The target is a bacterial DUF5678 domain-containing protein.

Target sequence: MKSVRMAKDPNHACFTKHLQKLVKTHGGKWVVIAGGSLIGVASEGELKKLTALARKRHPKDIPLIAPIPRKEDVECIL

Starting nanobody, numbered sequentially along the chain: QVQLVESGGGLVQAEGSLRLSCLVSGDLFYNAYLGWYRQAPGKQREFVARIFSEDYIRYADSVRGRFTISKDNSKKTLYLQMGSLQPEDTAVYYCRLDHLDTYWGQGTQVTVSS

Predicted complex (target, then binder):
Amino acid sequence: MKSVRMAKDPNHACFTKHLQKLVKTHGGKWVVIAGGSLIGVASEGELKKLTALARKRHPKDIPLIAPIPRKEDVECIL
Amino acid sequence: QVQLVESGGGLVQAEGSLRLSCLVSGDLFYNAYLGWYRQAPGKQREFVARIFSEDYIRYADSVRGRFTISKDNSKKTLYLQMGSLQPEDTAVYYCRLDHLDTYWGQGTQVTVSS
């Protein structure tokens, strides 16, 4: 893939930019991003509330909803 | 709806190599854990490898160093490159996607002969 569309999607760009920090501080939780901005981080049980907030703030956008990897999910070689 | 279709299985001699593919329909491909599981006859399905991104990969101890998981975002395809295959690697291999729900493929048979 040329990957231009994925790189230019504001929500995906926001996720990529923040991923390392999110893993460090919020591993195992979920992130919701809309309008190119981080709306919040939540446990799975609170995710519906956070998604509703994202849709209210950015009603014409489809929020990005993604799990945040844990540090333990990284293959540590050195 | 998400569908996963595995391919690339077959019969291979010990010490041989095989590459499995899993074509994923849908945009959850980009925001989910993707992985491979396997089930040998008479055994429970077991974890093989999992990827979120190239920086977030995990392998079962039994395949570490021999198998490589990867994905191609442009093709929405998950791969498993299997090397140094042994008869104990014989199993049906399943593709799995983990988001809020879990999705499974139908599996592809890998048979390693001595």

All structures and effects on binding described here are computed estimates, not measurements.

## Round 1

F52W replaces a binder CDR2 residue that rests against the target's F15, P67 and P69. The predicted effect is strongly negative, and no reliable pose emerges. The larger indole may not fit this hydrophobic site.

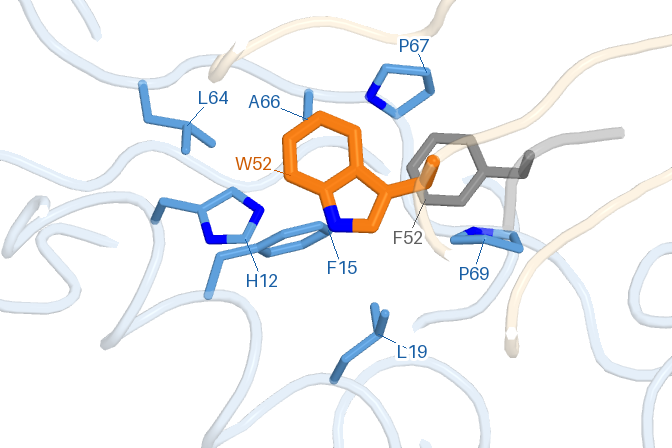
F52W near target F15, P67 and P69, with the old side chain gray, the new one orange and target residues blue. Each close-up shows one of several predicted models, with close polar atoms joined by dashes; the description keeps to bonds found in a majority of the models.

## Round 2

Y56S, R58K and Y59H alter CDR2. Y56 lies against target L19, V23, P69 and V74, R58 grazes D73 and E75, and Y59's backbone hydrogen-bonds to E75. The variant ranks far lower and lacks a dependable pose. Losing Y56's ring is a plausible cause, though the three changes cannot be separated.

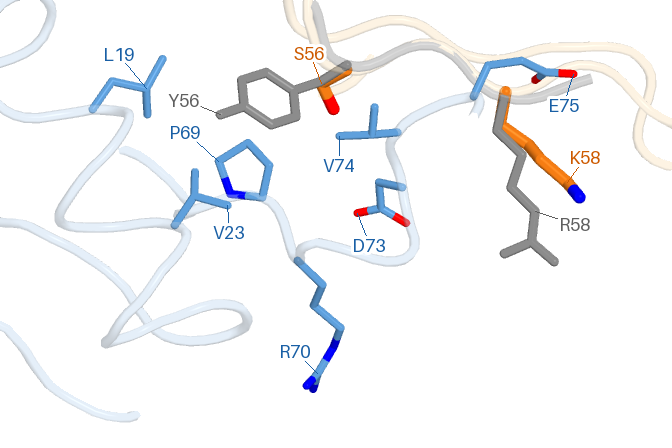
Y56S and R58K overlaid on the earlier pose, near target L19, V23, D73 and E75.

## Round 3

R58N alone replaces the arginine that brushes target D73 and E75. Predicted affinity falls sharply, and the binding mode becomes uncertain. Such light contacts do not explain the loss, but positive charge may matter beside these acidic residues.

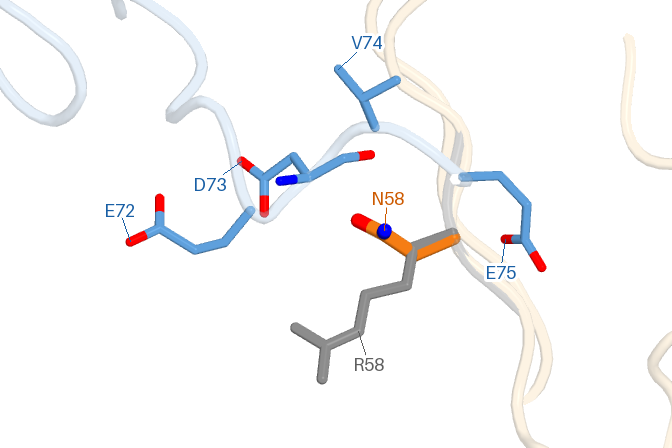
R58N overlaid on the earlier pose, beside target E72 through E75.

## Round 4

N31P and Y33D in CDR1 accompany Y59S. N31 skims target L64 through P67, Y33 contacts P67 and P69 and hydrogen-bonds to D73, and Y59's backbone bonds to E75. The result is a large predicted loss, with no settled pose. Proline could distort the loop, and aspartate could repel the target's D73.

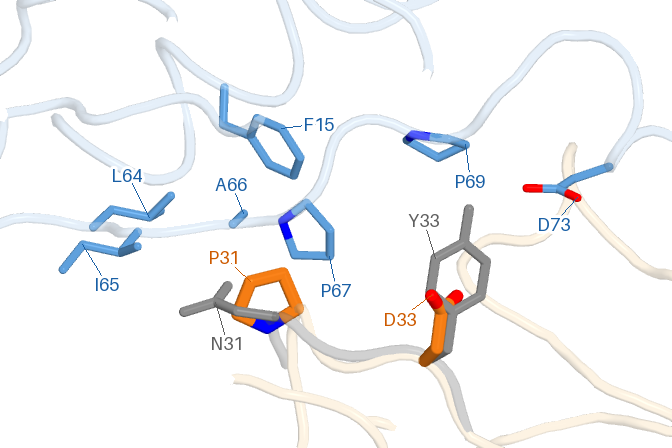
N31P and Y33D overlaid on the earlier pose, near target L64, P67, P69 and D73.

## Round 5

Y30K replaces a CDR1 ring lying on target M6, and L100M replaces a CDR3 leucine touching target W30, E44 and L47. This variant is predicted to bind much worse and cannot be placed reliably. Lysine may be a poor partner for methionine, although either change could be responsible.

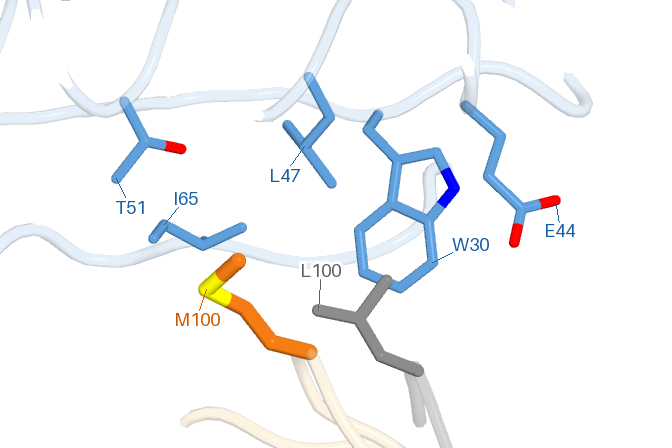
L100M near target W30, E44 and L47.

## Round 6

F52H and Y59H replace the ring against target F15, P67 and P69 and the residue whose backbone bonds to E75. The pair ranks lower, with an uncertain pose. Histidine is probably too polar for F52's site, but its effect is not isolated.

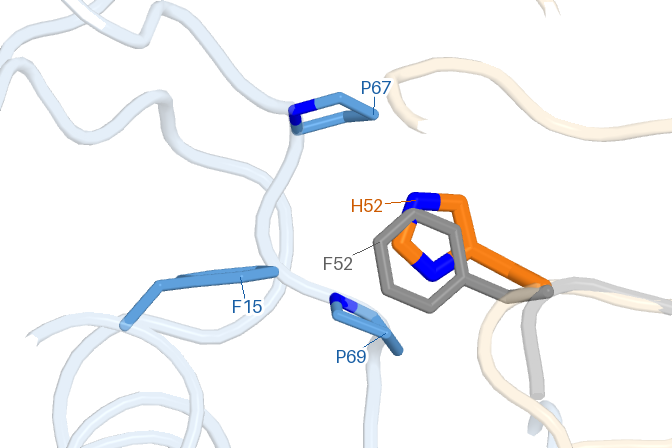
F52H overlaid on the earlier pose, near target F15, P67 and P69.

## Round 7

Y33F, F52H and Y56W change three rings that all touch target P69. Y33 also hydrogen-bonds to D73, F52 meets F15, and Y56 reaches L19, V23 and V74. Predicted affinity falls steeply, and no trustworthy pose is found. Reshaping three neighbors at once may spoil their shared fit.

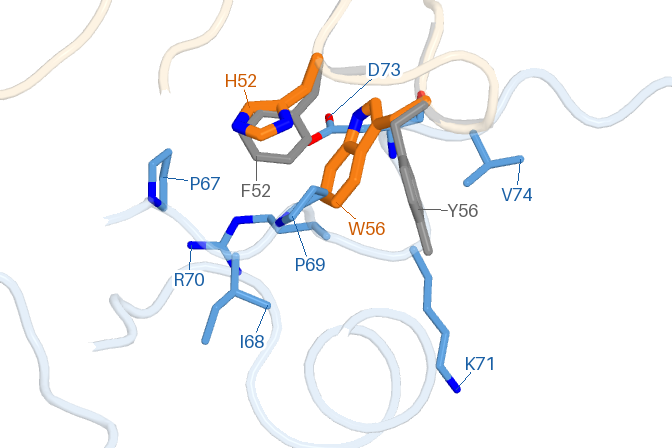
Y56W and F52H overlaid on the earlier pose, near target P67, P69 and V74.

## Round 8

N31Y and D55S replace two residues with only glancing contacts, N31 with target L64 through P67 and D55 with V74. The predicted gain is large, and both changes are carried forward.

Y31 hydrogen-bonds to target H12 and lies against H12, F15 and L64, while S55 still only grazes V74. The binder's F52 gains target L19, and L100 loses E44. Tyrosine probably fills an underused hydrophobic patch, although removing a negative charge near the target's acidic tail could also help.

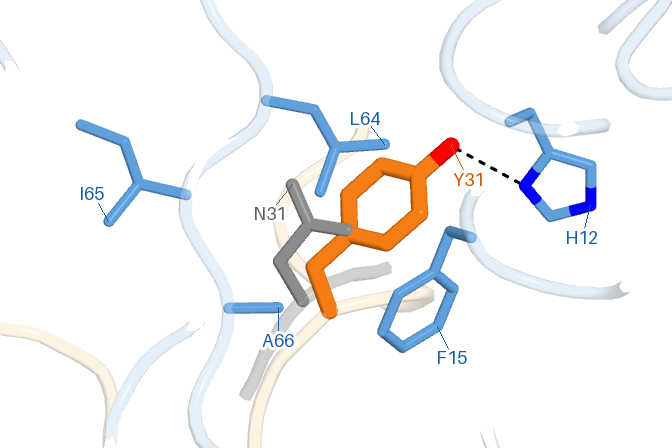
N31Y near target H12, F15 and L64.

## Round 9

Y30F, Y33I and H99Y come together. Y30 touches target M6, and Y33 contacts P67, P69 and D73. H99, in CDR3, rests on target W30 and I65 and hydrogen-bonds to I65's backbone. The variant ranks far below the best design so far, without a reliable pose. A tyrosine at 99 may be unable to reproduce histidine's backbone bond, but this round cannot assign the cause.

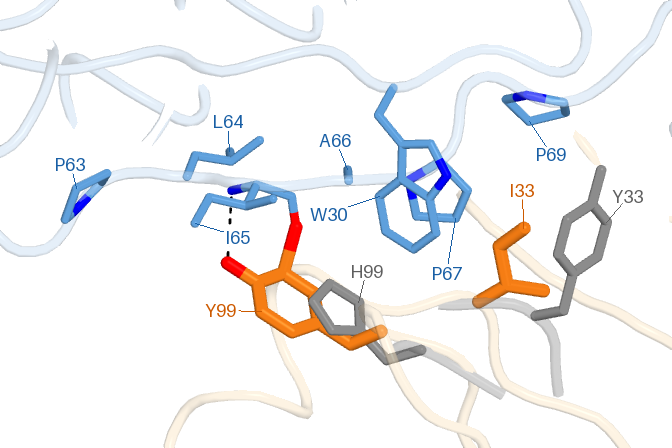
H99Y and Y33I near target W30, I65, P67 and P69.

## Round 10

Y30F alone removes the hydroxyl from the ring on target M6. Predicted affinity rises, and the change is kept. F30 retains the same contact, so the contacts do not explain the gain; a less polar ring may simply suit methionine better.

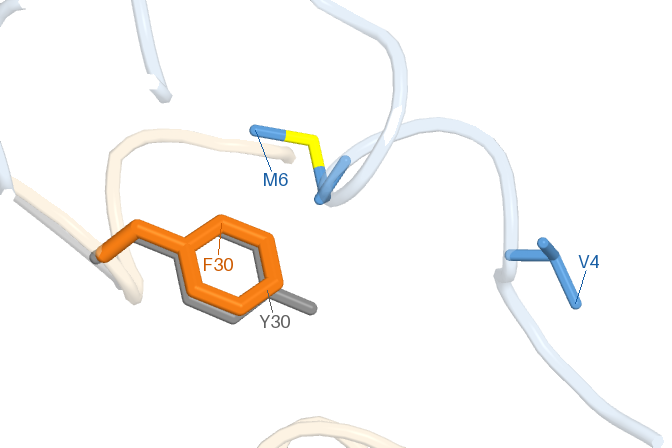
Y30F near target V4 and M6.

## Round 11

L28S, Y33I and S55I are combined. Neither L28 nor S55 makes a consistent target contact, while Y33 sits on P67 and P69. The predicted effect is strongly positive, and all three changes enter the best design so far.

I55 contacts target L19 and L78 and forms a backbone-to-backbone hydrogen bond with I77. I33 keeps both prolines, and S28 makes no lasting contact. The binder's Y31 gains target A66 and S53 gains F15 and L19, while Y56 loses P69 and both H99 and L100 lose their packing on W30. Anchoring the target's tail through I55 is a likely contributor, though it is not tested alone. With Y30F and Y33I both now accommodated, H99Y becomes the main suspect in round 9.

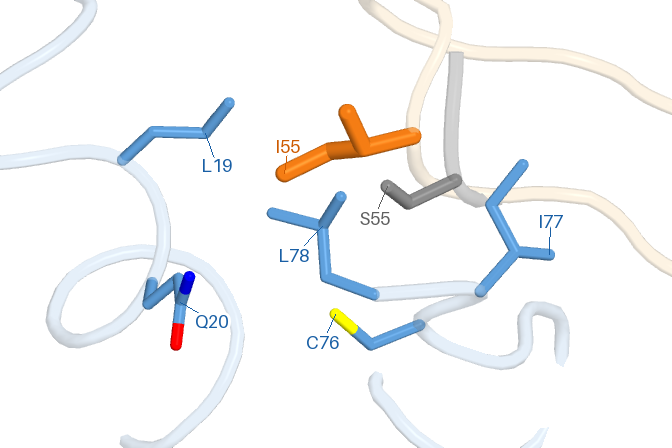
S55I near target L19, I77 and L78.

## Round 12

I57L alters a CDR2 residue that touches target I77 and pairs its backbone with E75's. Predicted affinity is essentially unchanged, and I57 stays. Leucine preserves both interactions, and the binder's N73 picks up target M6. Either aliphatic shape appears adequate here.

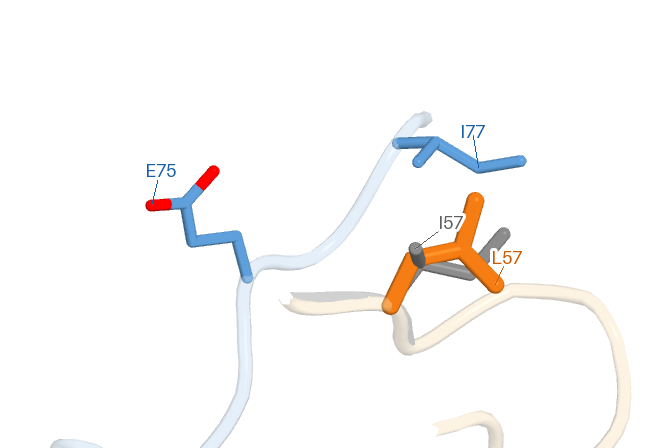
I57L beside target E75 and I77.

## Round 13

Y56F removes the hydroxyl from a ring now surrounded by target L19, Q20, V23, V74 and C76. The variant ranks about level, so Y56 is retained. F56 keeps all those contacts, and the binder's F52 adds target V23. The ring seems to matter more than its hydroxyl.

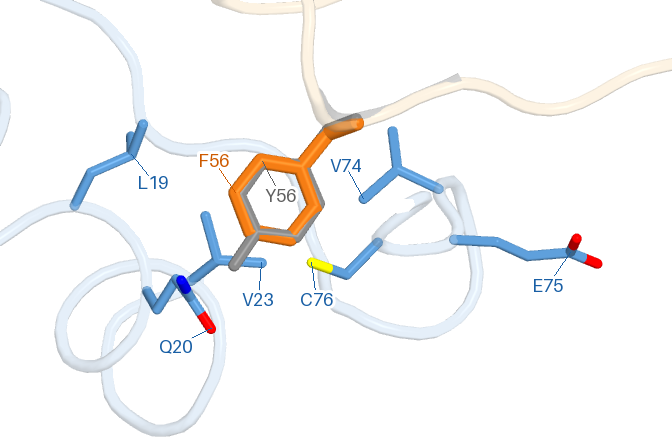
Y56F among target L19, Q20, V23, V74 and C76.

## Round 14

Y31L, S53G and D98L span all three CDRs. Y31 contacts target M6, F15, L64 and A66 and hydrogen-bonds to H12, S53 touches F15 and L19, and D98 brushes P67. A large predicted loss follows, with no dependable pose. Leucine cannot make the bond to H12 and glycine may loosen CDR2, but the individual effects are unknown.

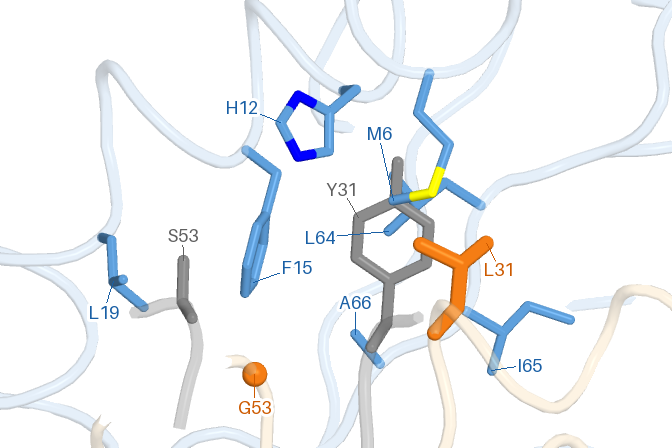
Y31L and S53G near target H12, F15, L19 and L64.

## Round 15

I57N replaces the residue that contacts target I77 and pairs with E75's backbone, while L100G removes light contacts with target W30, L47 and I65. The design is predicted to bind much worse.

N57 only grazes target E75, and G100 has no consistent contact. The binder's F52 loses target L19, and S53 loses F15 and L19. Since leucine is tolerated at 57, hydrophobic packing there may help hold CDR2 in place, though L100G could share the cost.

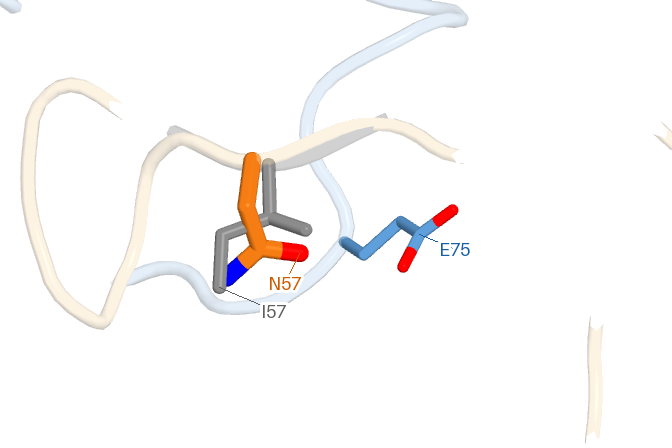
I57N near target E75, with the old binder overlaid on the new pose.

## Round 16

F52M replaces the ring that now contacts target F15, L19, P67 and P69. The variant ranks far lower.

M52 keeps only the prolines. The binder's S53 and I55 also lose target L19, and Y56 loses Q20. Together with the tryptophan and histidine variants, this suggests that phenylalanine's size, flatness and nonpolar character help seat the whole loop.

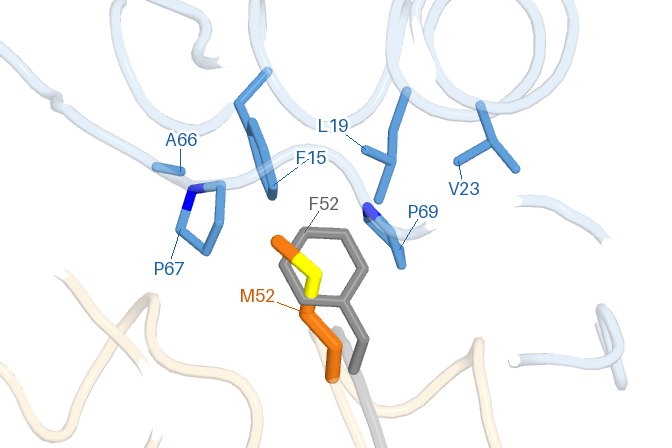
F52M near target F15, L19, P67 and P69.

## Round 17

F30A, Y56S and I57L change the ring on target M6, the ring among L19, Q20, V23, V74 and C76, and the residue alongside E75 and I77. Predicted affinity falls sharply, and the pose is unresolved. I57L is neutral alone, so removing one or both rings is the likely cause.

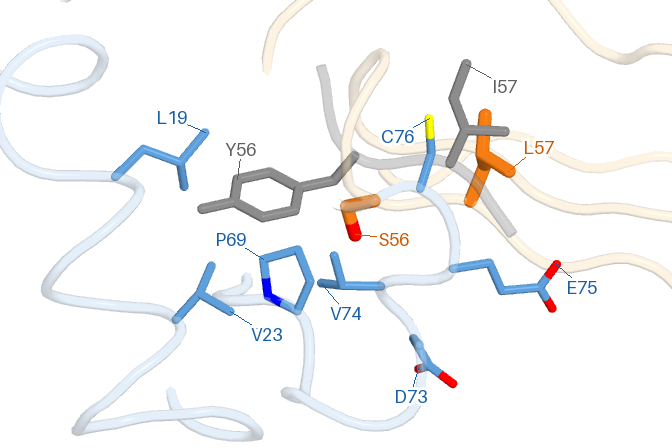
Y56S and I57L overlaid alongside target L19, V23, V74 and E75.

## What the predictions favor

The best design overall comes from round 11 and carries L28S, Y30F, N31Y, Y33I and D55I. It ranks far above the start, with a confidently predicted interface.

Final sequence: QVQLVESGGGLVQAEGSLRLSCLVSGDSFFYAILGWYRQAPGKQREFVARIFSEIYIRYADSVRGRFTISKDNSKKTLYLQMGSLQPEDTAVYYCRLDHLDTYWGQGTQVTVSS

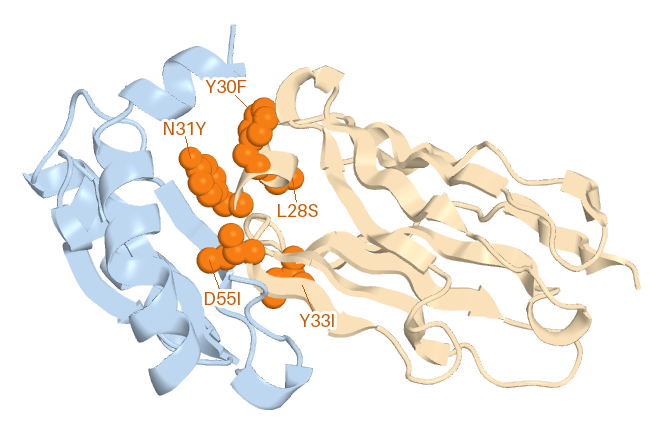
The final complex, with the target pale blue, the binder pale orange and side chains that differ from the start as orange spheres.

The predictions favor a largely hydrophobic interface built on CDR1 and CDR2. The binder needs phenylalanine at 52, between target F15, L19, P67 and P69, and tyrosine or phenylalanine at 56, against L19, V23 and V74. In CDR1, the favored residues are phenylalanine at 30 on target M6, tyrosine at 31 reaching H12, and isoleucine or tyrosine at 33 on the prolines.

Along the target's tail, the favored design has isoleucine at 55 and isoleucine or leucine at 57, with backbone bonds to target I77 and E75. The binder's R58 and R64 form salt bridges with target E75, R50 bonds to D73's backbone, and H99 makes hydrogen bonds with W30 and I65's backbone.

The clearest changes to avoid are tryptophan or methionine at 52 and asparagine at 58, each a large predicted loss alone. Removing the rings at 30, 31 or 56, making 52 or 57 polar, and replacing H99 also look unfavorable, though that evidence comes only from combined changes.